# Fitting a minibinder to a bacterial YHS domain protein

How do you grip a surface that is part oily and part polar? That is the problem posed by our site on a bacterial YHS domain-containing protein. Tyrosines, valine and leucine lie among glutamine, histidine and charged side chains, so a binder has to cover the greasy parts while leaving the polar groups with partners.

Here is the target: MKLTILRLTIFALFSVTTAFAQQSTVFAPSGKAIRGYDPVAYFTEGKPVQGDSTLSYNYQGANWYFATAQNRDAFKAEPEKYAPQYGGYCAYGTSQGHKAPTEADAWTIENGKLYFNYNKKVQTLWNKDRPGNIQKANTNWPAIKDKDGH

And here is our starting minibinder: QSFEISVGNVTVFISRDDDDGILHLFFWNNDGEPIIIPPDEDDDGFIEIPEAPKTEEEFEKVFEKIKKYLKDLSPEQLEEFKEALKEVFKAYQ

Folding the sequences together gives this model.
Amino acid sequence: MKLTILRLTIFALFSVTTAFAQQSTVFAPSGKAIRGYDPVAYFTEGKPVQGDSTLSYNYQGANWYFATAQNRDAFKAEPEKYAPQYGGYCAYGTSQGHKAPTEADAWTIENGKLYFNYNKKVQTLWNKDRPGNIQKANTNWPAIKDKDGH
Amino acid sequence: QSFEISVGNVTVFISRDDDDGILHLFFWNNDGEPIIIPPDEDDDGFIEIPEAPKTEEEFEKVFEKIKKYLKDLSPEQLEEFKEALKEVFKAYQ
């Protein structure tokens, strides 16, 4: 897979000035992992639930927010059980070798693991072959997980 | 195979679906947010192109659909993006 970057110098300057404390491994716009949504609630309530900024836990260099202290404590005890795959970046994008942002309402749980997609339209592409897309994403993730999204 | 173009504050991720050959373009900004075009809620930063354009005329038609996501680019940046996109489409031909 080949990537073409046309204007590194100008893009790098803007990226530095607008790049808030986002960790490369976790999708955390504005410093909030998965936009501040509670990762445990996806498993327990089956829907997106906004977390409370006073109920947080730092994990993998990002701040994770939770709707209840019980959810925060569950995450602290077993973060790998509840944290989304691929740092909360788009699972379909990862299957294609790229990090892409996600929307909180574009989620799936497969075999006890949480996945996100860019939006619901991309989620339909993801759903066409979840096992195949998971295999591709698992293969690609180690090589891209520490990159800054390029 | 996939490609990424970054010019100014606009990034597009371009991939081809292995199953149907359709090109998928995902647009977002440097803050990691999708570029959403407010007057048209159906414009969510995601565009499908059934096949890579093969002529200049076909390219211009595709490019007209994309320009709305590039409105904040300077004329020079817009030309940079346009030329990079042509090269990506050539790679899919």

Every structure and binding effect you will meet is computed, and none comes from a measurement. Each round alters the binder and compares the result with the incumbent, the best design so far.

## 1. Position 26

Alanine in place of Phe26 is likely a large setback for binding. In the starting design, this ring reaches from the binder's third strand to the target's Tyr92, Tyr118 and Val122. With only a methyl group there, no reliable pose emerges, which suggests that this hydrophobic patch needs filling. We keep the starting design.

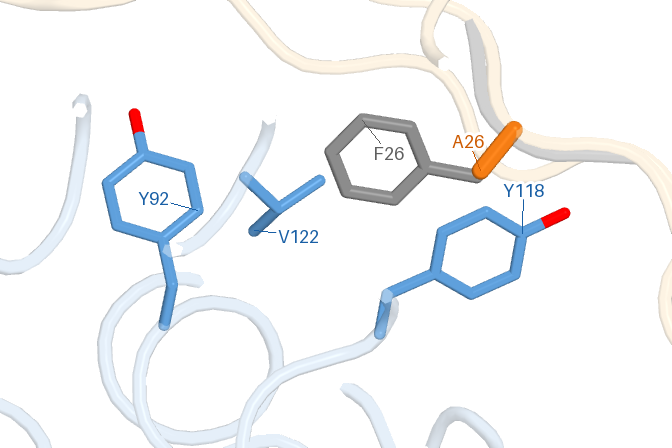
Alanine in place of Phe26, overlaid on the earlier pose near the target's Tyr92, Tyr118 and Val122, with the old side chain gray, the new one orange and target residues blue. Throughout, dashed lines are the polar contacts of just the one model drawn; the description keeps to bonds found in a majority of the models.

## 2. Positions 11 and 15

With asparagine in place of Thr11 and threonine in place of Ser15, predicted binding is enhanced. Both sit on the second strand. Position 11 loses a faint contact with the target's His150, while position 15 goes from resting on its Gln96 to brushing Tyr92, Gln96 and Leu125.

The pose shifts, and the salt bridge to the target's Lys128 passes from binder Asp20 to Asp19. Threonine's extra methyl may suit this partly oily spot, but we cannot separate the two replacements. Both go into the new incumbent.

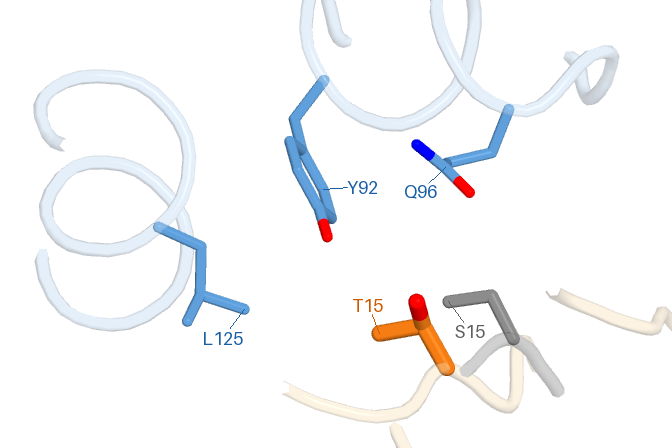
Threonine in place of Ser15, beside the target's Tyr92, Gln96 and Leu125.

## 3. Positions 11 and 30

If we put arginine in place of Asn11 and glutamate in place of the loop residue Asn30, the binder is expected to bind worse. Neither position holds a lasting target contact, before or after. The pose moves, and binder Asp44 even gains a salt bridge to the target's Lys121, so the contacts leave this loss unexplained. The incumbent stays.

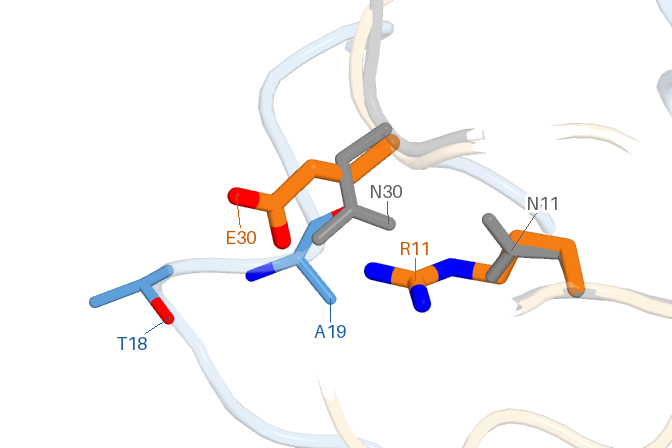
Arginine in place of Asn11 and glutamate in place of Asn30, with the old binder overlaid on the new pose and the target's Thr18 and Ala19 drawn.

## 4. Position 13

With tyrosine in place of Phe13, predicted affinity decreases. The phenylalanine, on the second strand, lies against the target's Gly93, Gln96 and His98. Tyrosine adds just one hydroxyl, yet the pose becomes uncertain. Perhaps that group finds neither room nor a hydrogen-bond partner. We drop it.

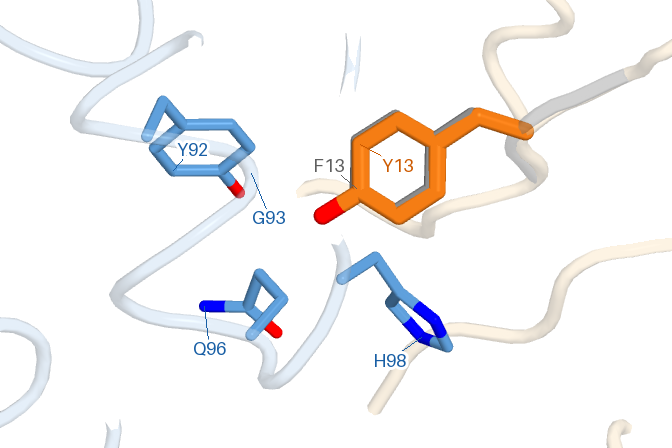
Tyrosine in place of Phe13, overlaid on the earlier pose near the target's Tyr92, Gly93, Gln96 and His98.

## 5. Positions 2 and 3

For tyrosine in place of Ser2 and asparagine in place of Phe3, the predicted call is worse binding. The serine, in the N-terminal loop, hydrogen-bonds to the target's His98 and the backbone of Gln96. Tyrosine keeps neither bond. Asn3 gains its own hydrogen bond to that histidine, but this apparently cannot compensate. Bulk at position 2 is a plausible culprit, and the incumbent stands.

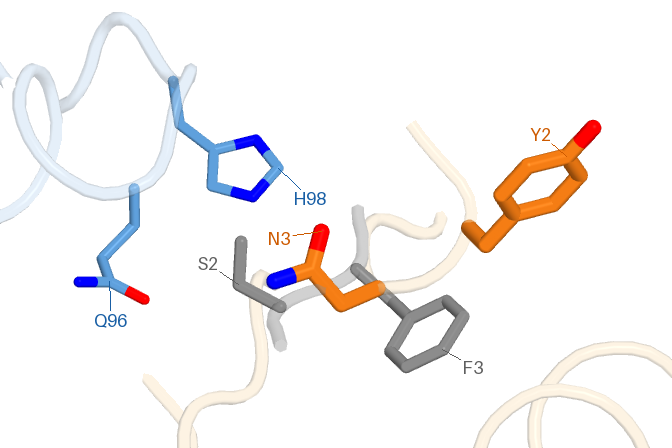
Tyrosine in place of Ser2 and asparagine in place of Phe3, with the old binder overlaid on the new pose beside the target's Gln96 and His98.

## 6. Position 3

Alanine in place of Phe3 is likely a wash for binding. Either side chain, on the first strand, only grazes the target's His98. So this ring seems dispensable, which strengthens our suspicion of Tyr2 in the previous round. With nothing gained, we keep Phe3.

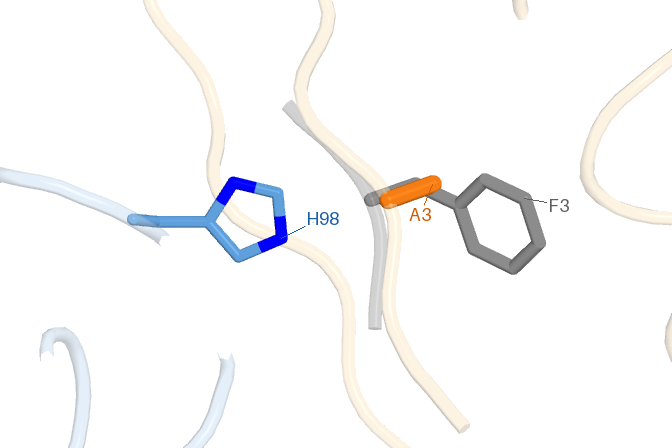
Alanine in place of Phe3, near the target's His98.

## 7. Position 4

With leucine in place of Glu4, predicted binding is greatly enhanced. The glutamate, also on the first strand, only skims the target's His98 and His150, whereas leucine settles against His98. Remember that histidine offers a flat ring as well as polar nitrogens, and a hydrocarbon can cover that face.

Next door, binder Ser2 rearranges its hydrogen bonds to the target's Gln96 and His98, so the benefit may extend beyond one contact. This becomes the incumbent.

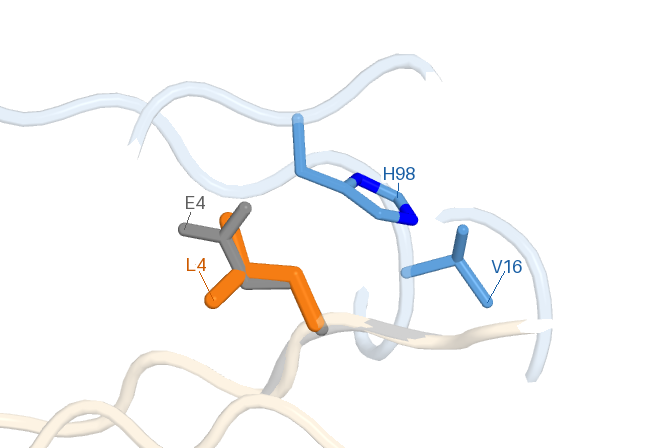
Leucine in place of Glu4, with the old binder overlaid on the new pose and the target's Val16 and His98 drawn.

## 8. Positions 2 and 13

If we put glycine in place of Ser2 and leucine in place of Phe13, the binder is expected to bind far better. Gly2 uses its backbone to hydrogen-bond to the target's Gln96 and His98, including a backbone-to-backbone bond with Gln96. Leu13 keeps the old ring's contact with His98 but gives up Tyr92 and Gln96.

The pose shifts, bringing binder Thr15, His24 and Pro34 against the target's Gln96, Leu125 and Tyr118, respectively. Smaller residues may let the chains sit closer, though the credit belongs to the pair. We carry both forward.

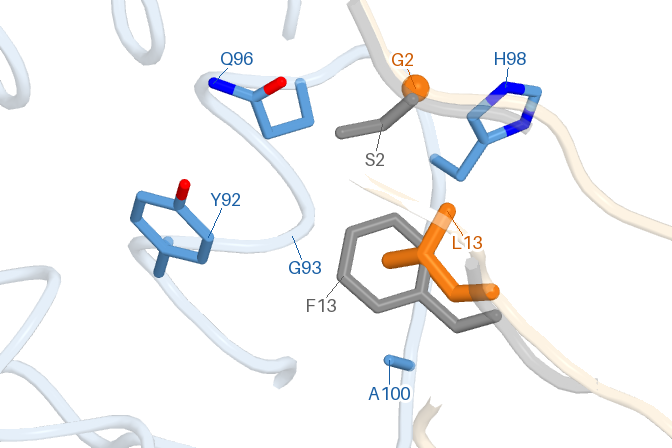
Glycine in place of Ser2 and leucine in place of Phe13, with the target's Tyr92, Gly93, Gln96, His98 and Ala100.

## 9. Positions 83 and 87

Given threonine in place of Glu83 and glycine in place of Glu87, predicted affinity stays put. These glutamates, on the binder's second helix, make only glancing contact with the target's Leu3 and, for Glu83, Leu6. Those contacts vanish, and evidently matter little. The incumbent remains.

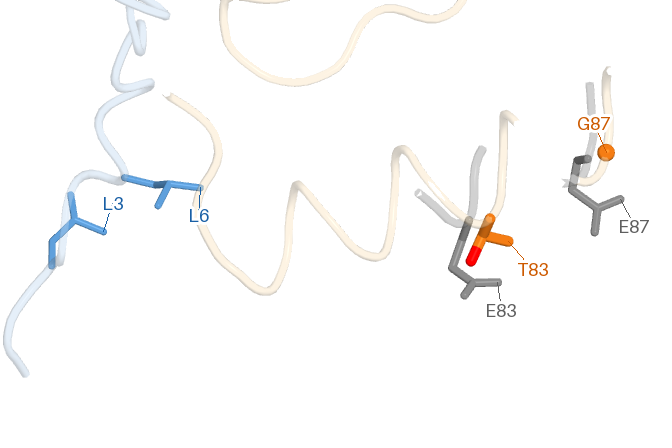
Threonine in place of Glu83 and glycine in place of Glu87, near the target's Leu3 and Leu6.

## 10. Positions 26 and 83

For leucine in place of Phe26 and aspartate in place of Glu83, the predicted call is no real difference. Leu26 lets go of the target's Tyr92 but still covers Tyr118 and Val122, and Asp83 loses only marginal contacts. Compare that with alanine: position 26 seems to need hydrophobic bulk, but not necessarily a ring. We adopt neither replacement.

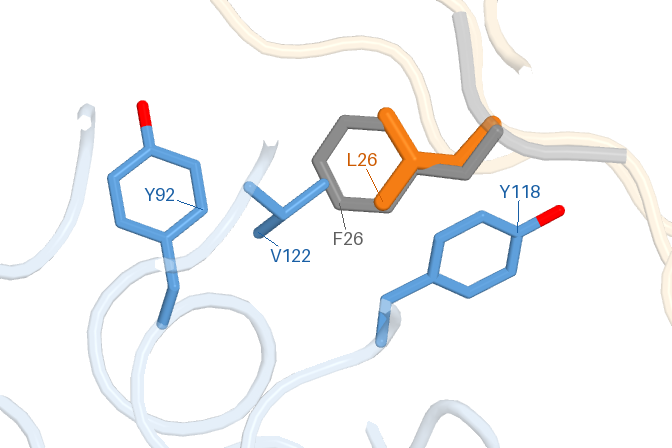
Leucine in place of Phe26, with the target's Tyr92, Tyr118 and Val122.

## 11. Positions 13 and 84

Alanine in place of Leu13, with isoleucine in place of Ala84, is likely a large setback for binding. Ala13 still touches the target's His98, but binder Gly2 loses its bond to that histidine and its backbone-to-backbone bond with Gln96. Leucine may brace this corner. Position 84 has no stable target contact either way, though isoleucine could disturb the binder's own helix packing. We keep the incumbent.

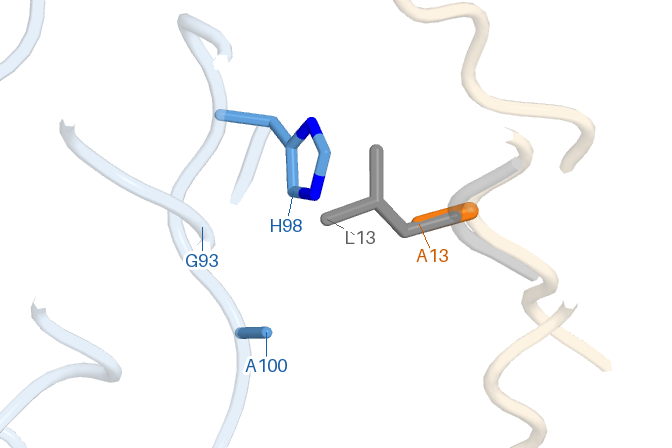
Alanine in place of Leu13, with the target's Gly93, His98 and Ala100.

## 12. Positions 28 and 34

With phenylalanine in place of Trp28 and arginine in place of Pro34, predicted binding is maintained. On the third strand, Phe28 covers the target's Ala100 and Pro101 as tryptophan does, and also reaches Tyr118 and His150. In the following loop, Arg34 keeps proline's contact with Tyr118 and adds a salt bridge to the target's Glu103.

Why no gain? Perhaps water competes for those charges, or the two replacements offset each other. The incumbent is unchanged.

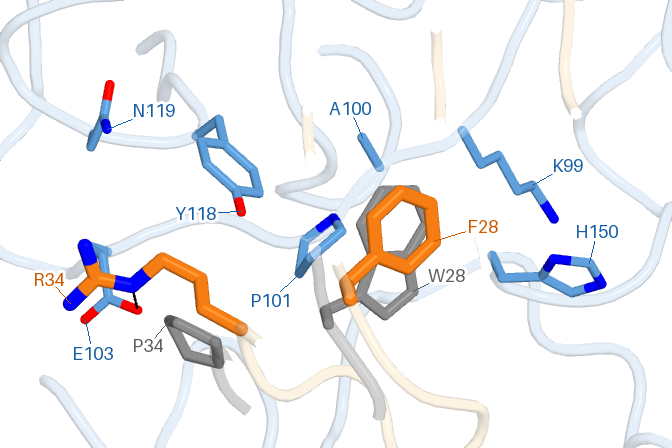
Phenylalanine in place of Trp28 and arginine in place of Pro34, with target residues including Ala100, Pro101, Glu103 and Tyr118.

## 13. Positions 4 and 26

If we put glutamate in place of Leu4 and methionine in place of Phe26, the binder is expected to bind about equally well. Met26 covers the target's Tyr118 and Val122, much as leucine does.

Now notice position 4, where we have undone a large gain. This time glutamate both lies against the target's His98 and hydrogen-bonds to it, perhaps because the pose has since shifted. Leucine's advantage thus seems to depend on its surroundings. We retain Leu4 and Phe26.

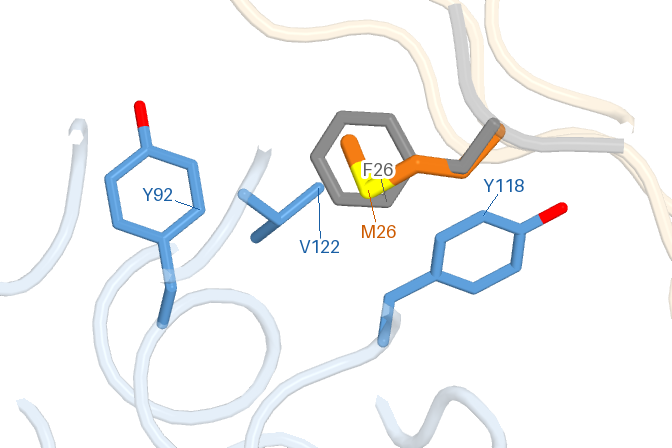
Methionine in place of Phe26, with the target's Tyr92, Tyr118 and Val122.

## 14. Position 28

With leucine in place of Trp28, predicted affinity falls sharply, and no dependable pose is found. Tryptophan and phenylalanine both lay a flat ring over the target's Ala100 and Pro101. Proline packs well against aromatic faces, and branched leucine presumably cannot supply that surface. Trp28 stays.

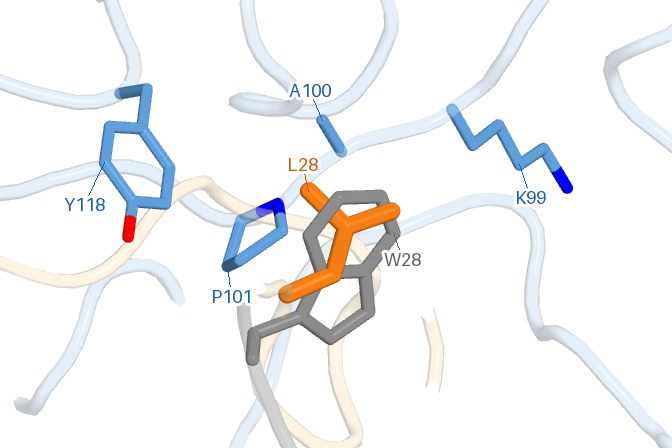
Leucine in place of Trp28, overlaid on the earlier pose near the target's Lys99, Ala100, Pro101 and Tyr118.

## 15. Positions 3 and 26

For tyrosine in place of Phe3 and histidine in place of Phe26, the predicted call is far worse binding, with no trustworthy pose. Position 3 only grazes the target and has tolerated alanine, so suspicion falls on His26. Its polar ring may be a poor match for the target's Tyr92, Tyr118 and Val122, although we cannot clear Tyr3. We drop both.

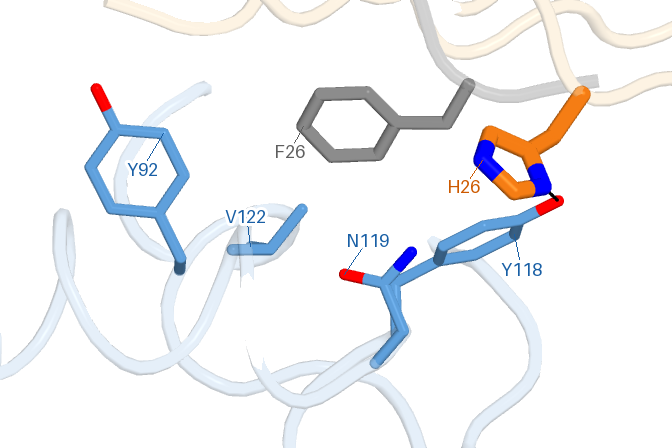
Histidine in place of Phe26, with the target's Tyr92, Tyr118, Asn119 and Val122.

## 16. Positions 27 and 33

Aspartate in place of Phe27, with isoleucine in place of Glu33, is likely a large setback for binding, and again the pose is unresolved. In the incumbent, Phe27's backbone hydrogen-bonds to the target's Tyr118, and the loop residue Glu33 pairs with the target's Arg35. Isoleucine cannot form that salt bridge, and aspartate, a poor strand former, may unsettle the third strand. Either could be responsible, and neither is kept.

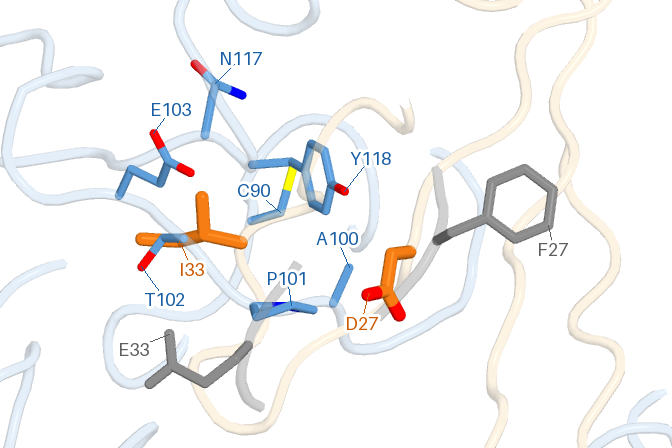
Aspartate in place of Phe27 and isoleucine in place of Glu33, overlaid on the earlier pose with target residues including Pro101, Glu103 and Tyr118.

## What this target wants

Our best design is the incumbent from round 8, carrying Gly2, Leu4, Asn11, Leu13 and Thr15. It is predicted to bind far better than the start, with a confidently modelled interface.

Here is its sequence: QGFLISVGNVNVLITRDDDDGILHLFFWNNDGEPIIIPPDEDDDGFIEIPEAPKTEEEFEKVFEKIKKYLKDLSPEQLEEFKEALKEVFKAYQ

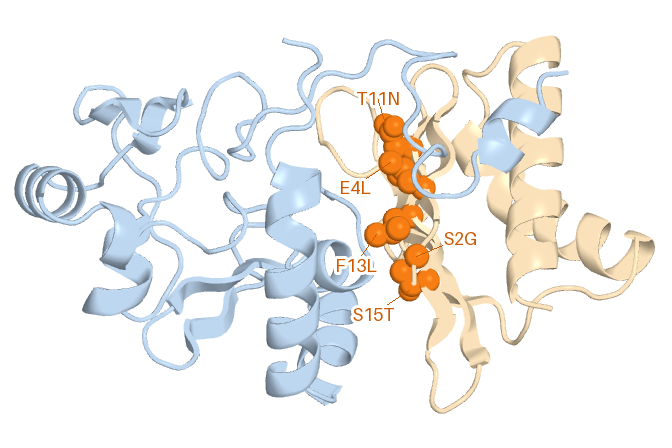
The whole final complex, with the target pale blue, the binder pale orange and the side chains that differ from the start as orange spheres.

The predictions favor a sizeable hydrophobic residue at binder position 26, over the target's Tyr118 and Val122, and an aromatic ring at 28, over its Ala100 and Pro101. Around the target's Gln96 and His98, they favor glycine at 2 together with leucine at 13. Position 4 seems to need close contact with that histidine, which leucine supplies and glutamate sometimes can.

In the final model, binder Thr15 rests on the target's Tyr92 and Gln96, and binder Phe46 on its Lys121, Val122 and Leu125. Binder Asp17, Glu33 and Asp44 pair with the target's Lys128, Arg35 and Lys121, respectively, though none of these contacts is tested alone.

The predictions argue against alanine at 26, leucine at 28 and tyrosine at 13. Less directly, they warn against histidine at 26, alanine at 13, bulk at 2, and giving up Phe27 and Glu33 together.